User: The target is bacterial ribose 5-phosphate isomerase B.

Target sequence: MPTLAIGSDHAAIRLRRALVEHLRERGFTVTEVGPSEGDKSDYPDQAAVVARAVVRGEVERGILCCGTGIGVSIAANKIAGVRAALVHDPTTARLAAQHNRANVLCMGGRLLADEYGCELADIWLETAFEDRHQRRLDKITALEGAPDGVTPEG

Starting binder: VEEFLREIQKEYEIASGGGLSDDEKMEILASLIYRLEVKINGIYFKLQDPEISKKERRRLRRQLRKLKKMMAKVEAETLKVLDRLDQ

Predicted starting complex, target first:
Amino acid sequence: MPTLAIGSDHAAIRLRRALVEHLRERGFTVTEVGPSEGDKSDYPDQAAVVARAVVRGEVERGILCCGTGIGVSIAANKIAGVRAALVHDPTTARLAAQHNRANVLCMGGRLLADEYGCELADIWLETAFEDRHQRRLDKITALEGAPDGVTPEG
Amino acid sequence: VEEFLREIQKEYEIASGGGLSDDEKMEILASLIYRLEVKINGIYFKLQDPEISKKERRRLRRQLRKLKKMMAKVEAETLKVLDRLDQ
Repeated sequence: MPTLAIGSDHAAIRLRRALVEHLRERGFTVTEVGPSEGDKSDYPDQAAVVARAVVRGEVERGILCCGTGIGVSIAANKIAGVRAALVHDPTTARLAAQHNRANVLCMGGRLLADEYGCELADIWLETAFEDRHQRRLDKITALEGAPDGVTPEG
Repeated sequence: VEEFLREIQKEYEIASGGGLSDDEKMEILASLIYRLEVKINGIYFKLQDPEISKKERRRLRRQLRKLKKMMAKVEAETLKVLDRLDQ
């Protein structure tokens, strides 16, 4: 069975719970990360837990939610090997998989209705990567190894 | 919803027809995706209200299906244009 980690801060608990329930019903093994109702949290902490689980191979993919999804996207992308994609609609959800082979999906729990967020997750999970885009992904990976401050002469 | 979808269809036909560059097509298609997204997400929010009647729920679900059908058409054209722009 495919494995997922799904995390959120306090701003997206409802979306996180909807995703966990929805994807477990669809047969995924889901690890849930984040605060309980009423508790506060700092979104980089949940983003790091999920992102590390993905790159360490503890789960195949991750989903992260915060108020807008922006913060968890930024934080997750600091972890080498993560390709975290912030999505808002079926096209960006599809392209996140098809073009970018995102291994972490990010969504805004204050922006998206719970059922819609589940639909976007389904699209991302069901869409196959197209190998013709691999060259650009290799360039993204190379950025993780580049020394800071290396700039072409302009 | 019906009047909104008629307007979307007209703009879709402009974007999917001839006479525009791919960059111009993307401007229209991106706008259509955003406008459809707002409507679809809005209907999903209305469906989260536990107090809506069964009749209203069926009406909203019907509207949602029509909007998603139109979104699929816009998405398909967007992917074609993106492939041409990206090679």

Expert: All structures and binding outcomes discussed here are computed predictions, not measurements.

User: The first round edits the binder with Asp86Pro. What happens?

Expert: Asp86, on binder helix 3, holds target Arg136 through a salt bridge and a backbone hydrogen bond. Predicted affinity is about unchanged. Proline makes no lasting contact, and binder Ile33 leaves target Thr91, so these interactions seem dispensable. The starting design remains the template.

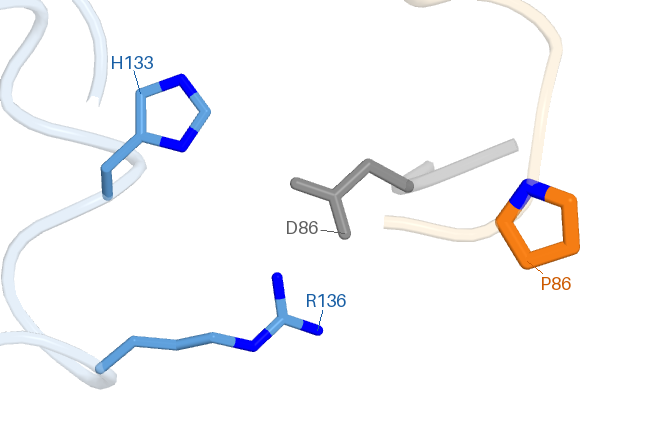
Asp86Pro near target His133 and Arg136, with the old side chain gray, the new one orange and target residues blue. Here and below, any dashes link polar atoms that lie close in one sampled model; the text follows the consensus of the predictions, so the two can differ.

User: What about Asn41Trp/Glu75His?

Expert: Asn41, on helix 2, hydrogen-bonds to the target backbone at Leu111 and Ala113 and rests against Leu112 and Tyr116. Glu75, on helix 3, pairs with target Arg94. The variant is a far poorer predicted binder, with no reliable placement on the target. Tryptophan may be too bulky here, though either edit could be responsible.

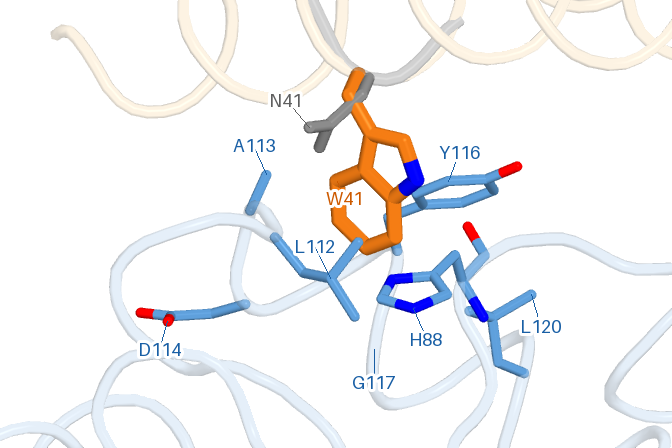
Asn41Trp overlaid on the template's pose, near target Leu112, Ala113 and Tyr116.

User: And Glu37His/Arg59Lys?

Expert: Glu37, on helix 2, touches target Asp89 and hydrogen-bonds to Tyr116, while Arg59, on helix 3, has no stable target partner. The pair is predicted to strengthen binding and becomes the template. His37 keeps those contacts and adds a hydrogen bond to the backbone of target His88; Lys59 stays unengaged. The added bond and the removal of a negative charge beside Asp89 plausibly help, but neither edit is tested alone.

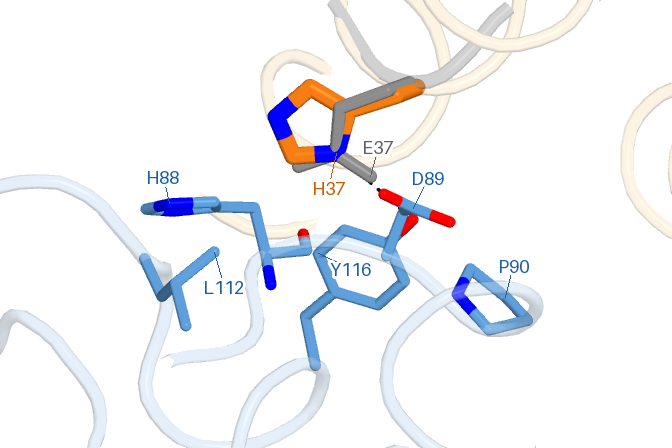
Glu37His beside target His88, Asp89 and Tyr116.

User: How does Asn41Asp/Phe45Tyr/Lys68Arg fare?

Expert: Asn41 bonds to the target's Leu111–Ala113 loop, Phe45 lies against it one helical turn along, and Lys68, on helix 3, forms a salt bridge with target Glu119. This variant scores far below the template, and its binding position is uncertain. Aspartate cannot donate hydrogen bonds as asparagine does, a possible cause that cannot be separated from the other edits.

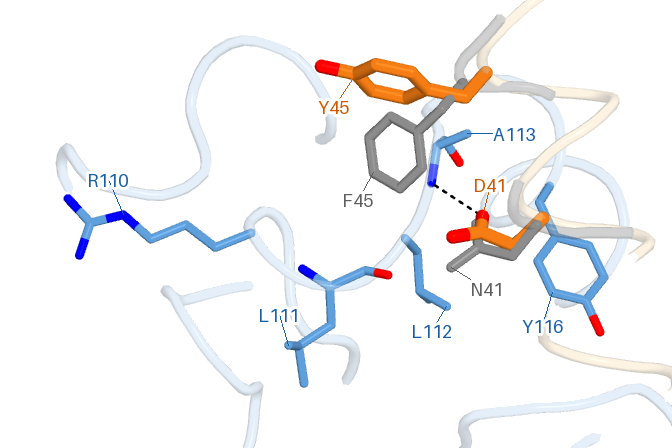
Asn41Asp/Phe45Tyr with target Leu111, Leu112 and Ala113.

User: What does His37Leu/Phe45Met do?

Expert: His37 hydrogen-bonds to target His88 and Tyr116, and Phe45 covers target Leu111, Leu112 and Ala113. Predicted affinity is lower. Leu37 still touches its neighbors but cannot hydrogen-bond to them, while Met45 no longer reaches Leu111. Either loss could matter.

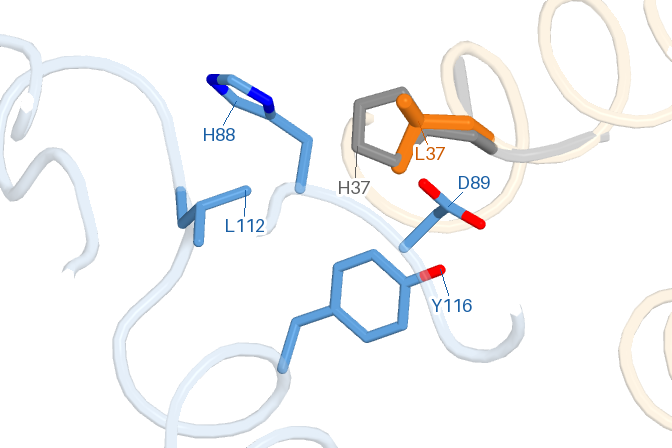
His37Leu among target His88, Asp89 and Tyr116.

User: The next round is His37Asn/Gln48Glu/Ala76Glu.

Expert: His37 makes the bonds just described. Gln48, on helix 2, touches target Ala113 and bonds to the backbone of Asp114, while Ala76, on helix 3, has no lasting contact. The result is a far better predicted binder and the new template. Asn37 preserves histidine's contacts, and Glu76 stays free. Glu48 keeps the backbone bond and gains a salt bridge to target Arg14, which may outweigh repulsion from Asp114, although the credit belongs to the edits jointly.

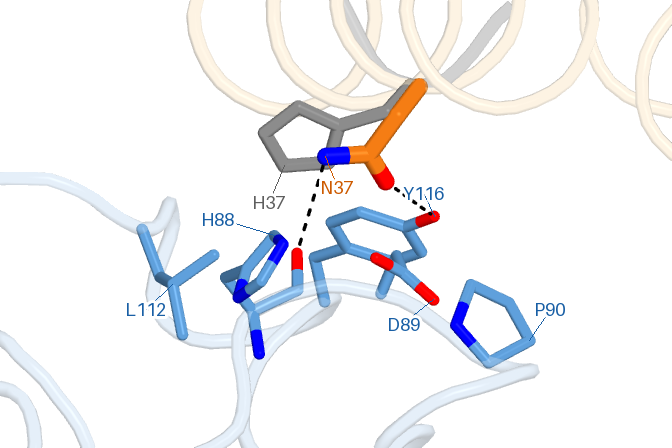
His37Asn next to target His88, Asp89 and Tyr116.

User: What comes of Ala30Glu?

Expert: Ala30, on helix 2, has no persistent contact with the target. The edit scores above the template and is carried forward. Glu30 finds no partner either, so the contacts do not explain the gain.

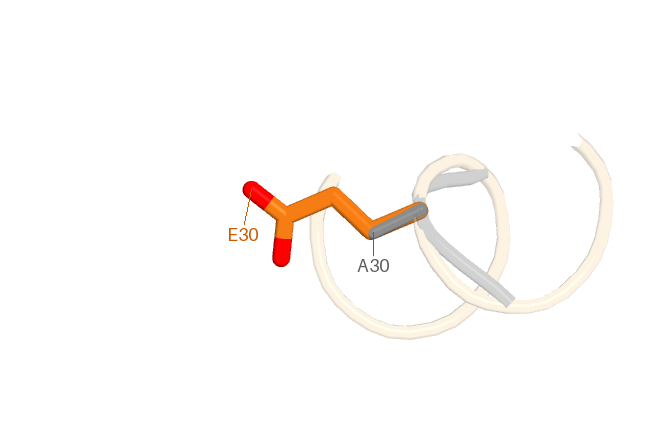
Ala30Glu, with no target residue near enough to draw.

User: And Tyr44Phe/Glu48Asn/Asp86Tyr?

Expert: Tyr44, on helix 2, lies against target Ala113, Glu115 and Tyr116 and hydrogen-bonds to Glu119. Glu48 pairs with target Arg14, and Asp86 with target Arg132 and Arg136. By the model, this variant is far less likely to bind. Phe44 keeps the packing, but Asn48 only grazes target Asp114, and Tyr86 makes just a backbone hydrogen bond to Arg132. The lost salt bridges may be the cause.

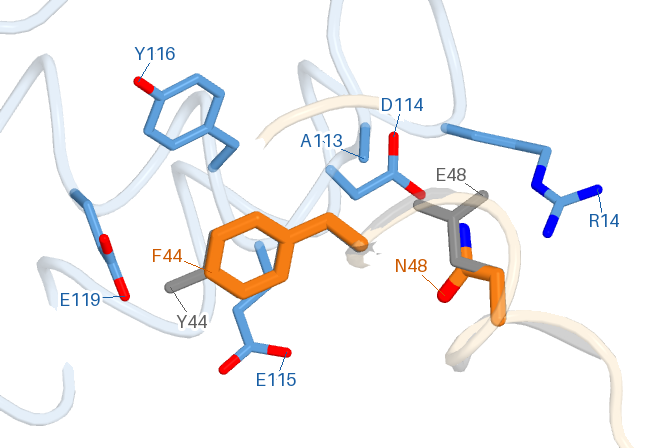
Tyr44Phe/Glu48Asn with target Arg14, Asp114, Tyr116 and Glu119.

User: What about Asn41Gln/Leu79Met?

Expert: Asn41 bonds to the target loop's backbone, and Leu79, on helix 3, touches target Leu95. Predicted affinity is much lower. Gln41 nevertheless keeps the same bonds, and Met79 adds contact with target Arg94. Elsewhere, binder Asn37 and Phe45 lose packing against target Tyr116 and Leu111, respectively, and binder Glu75 loses its bond to the backbone of target Thr91. The longer side chains may nudge the helices out of place.

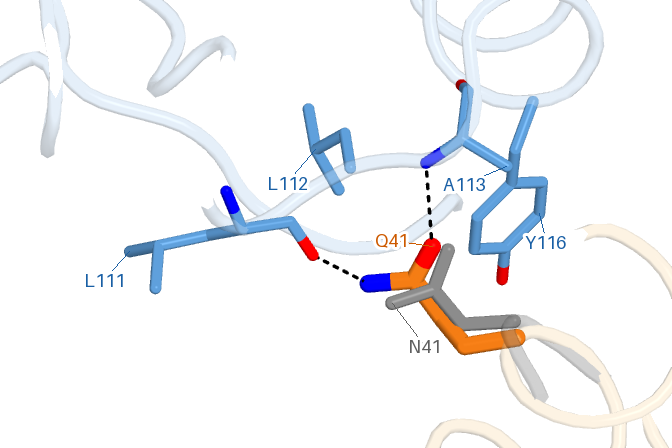
Asn41Gln against target Leu111, Leu112, Ala113 and Tyr116.

User: How does Tyr44Phe do alone?

Expert: Tyr44 supplies ring packing and a hydrogen bond to target Glu119. The variant scores about level with the template, which stays. Phe44 covers the same surface, though binder Glu75 and Leu79 lose some packing. The hydroxyl appears optional, which points toward the other edits in the earlier Tyr44Phe combination.

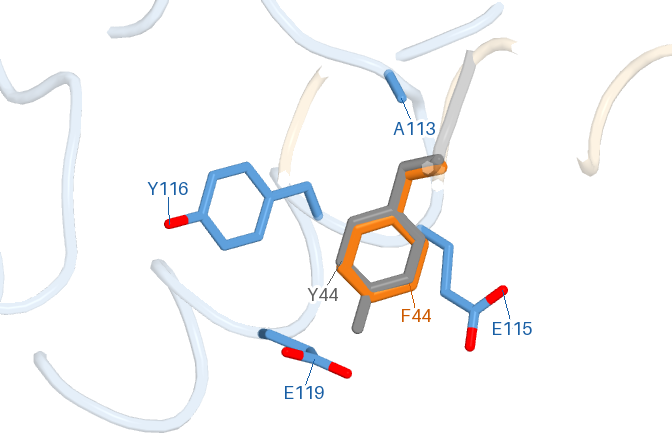
Tyr44Phe beside target Ala113, Glu115, Tyr116 and Glu119.

User: What follows from Asn41Phe/Glu75Asp?

Expert: Asn41 holds the target loop, while Glu75 now touches target Pro90, hydrogen-bonds to Thr91 and pairs with Arg94. The edits are predicted to weaken binding greatly, and no trustworthy complex emerges. Every variant replacing Asn41 has fared much worse, suggesting that its short amide suits the loop, though each carries other edits.

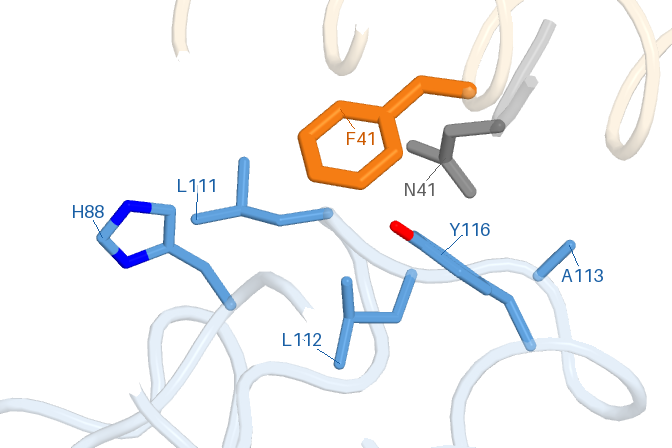
Asn41Phe with target Leu111, Leu112, Ala113 and Tyr116.

User: And Tyr44Ile/Met71Leu?

Expert: Tyr44 sits against target Glu115 and Tyr116, and Met71, on helix 3, against target Pro90. This is a much poorer predicted binder, which the model cannot place with confidence. Branched isoleucine may be a poor substitute for a flat ring, or leucine may lack methionine's reach.

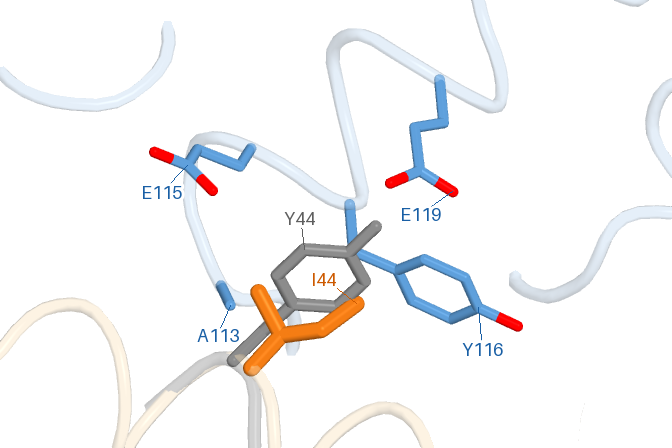
Tyr44Ile near target Glu115, Tyr116 and Glu119.

User: What does Glu75Ile change?

Expert: Glu75 engages target Pro90, Thr91 and Arg94. Predicted affinity hardly moves, and the template is kept. Ile75 touches only Pro90, while binder Leu79 picks up Arg94. Glutamate's polar contacts may barely repay the cost of shedding water.

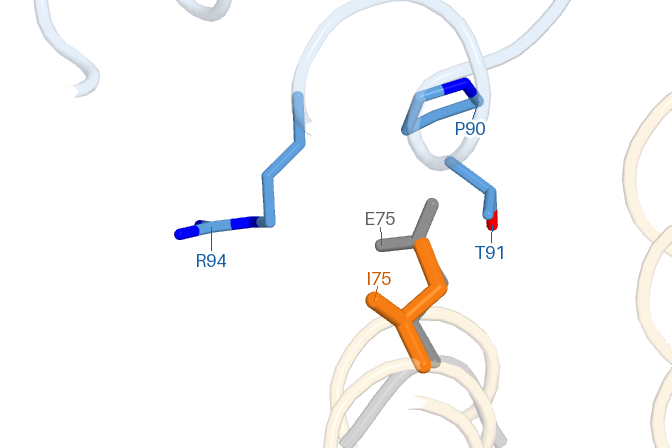
Glu75Ile beside target Pro90, Thr91 and Arg94.

User: How about Asp83Arg?

Expert: Asp83, on helix 3, forms a salt bridge with target Arg132 but sits near negatively charged Glu130. The variant scores about the same and is not adopted. Arg83 pairs with Glu130 and faces Arg132, apparently trading one mix of attraction and repulsion for another.

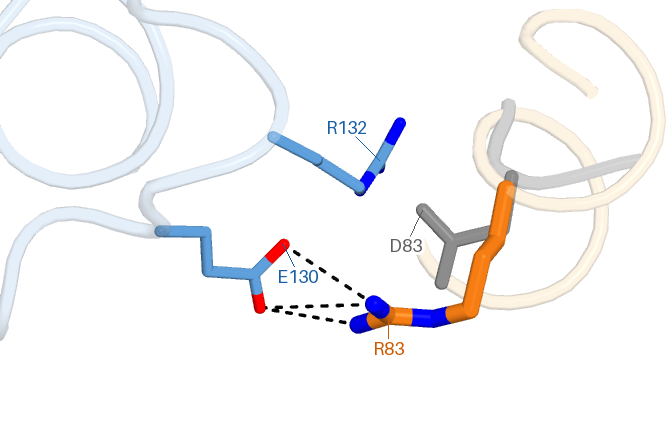
Asp83Arg with target Glu130 and Arg132.

User: And Tyr44Gly/Phe45Thr?

Expert: Tyr44 covers target Ala113, Glu115 and Tyr116, and Phe45 covers the target's Leu111–Ala113 loop. Predicted affinity is far lower. Both replacements merely brush Ala113, and binder Asn41 loses its bond to Leu111 as other contacts shift. Removing both rings probably strips away central packing, and glycine may also destabilize the helix.

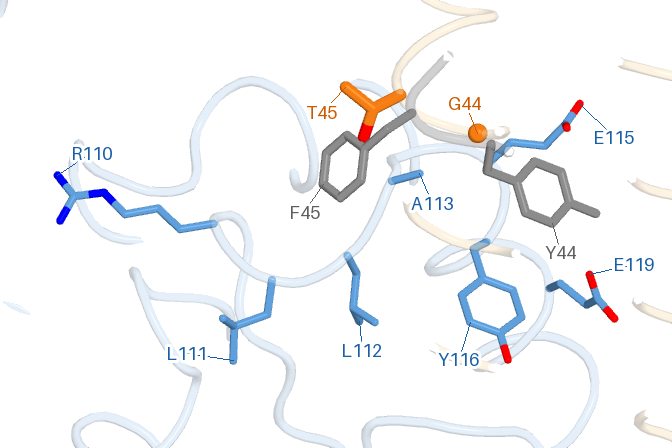
Tyr44Gly/Phe45Thr with target Leu111, Ala113, Glu115 and Tyr116.

User: Which design is best overall?

Expert: The template carrying Ala30Glu/Glu37Asn/Gln48Glu/Arg59Lys/Ala76Glu is a far better predicted binder than the start, with a confidently modelled interface.

Its sequence: VEEFLREIQKEYEIASGGGLSDDEKMEILESLIYRLNVKINGIYFKLEDPEISKKERRKLRRQLRKLKKMMAKVEEETLKVLDRLDQ

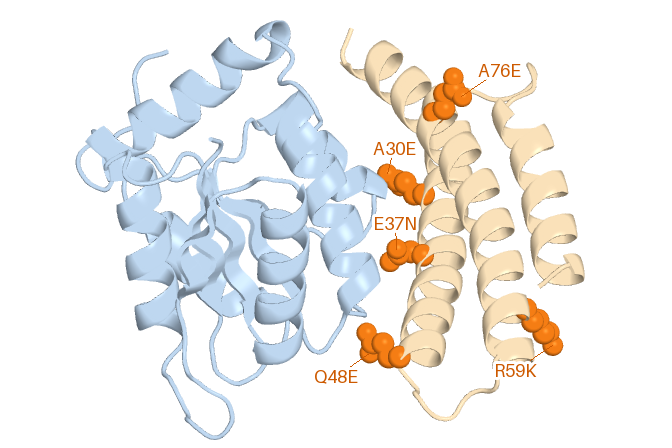
The final complex, with the target pale blue, the binder pale orange and side chains that differ from the start as orange spheres.

User: What does this target want from a binder?

Expert: The predictions favor a helix fitted closely against target Leu111 through Tyr116. On the binder, that suggests asparagine at 41 to bond with the target backbone, and aromatic rings at 44 and 45, with the hydroxyl at 44 optional. They also favor a neutral hydrogen-bond donor at 37, facing target His88 and Asp89, and glutamate at 48, reaching target Arg14. Most of these preferences are inferred from combined edits. Glutamate at 30 helps on its own, for no visible reason.

Binder positions 75, 83 and 86 each tolerate a drastic substitution despite their salt bridges. The predictions argue against bulk, extra length or charge at 41, losing the rings at 44 and 45, and a purely hydrophobic side chain at 37.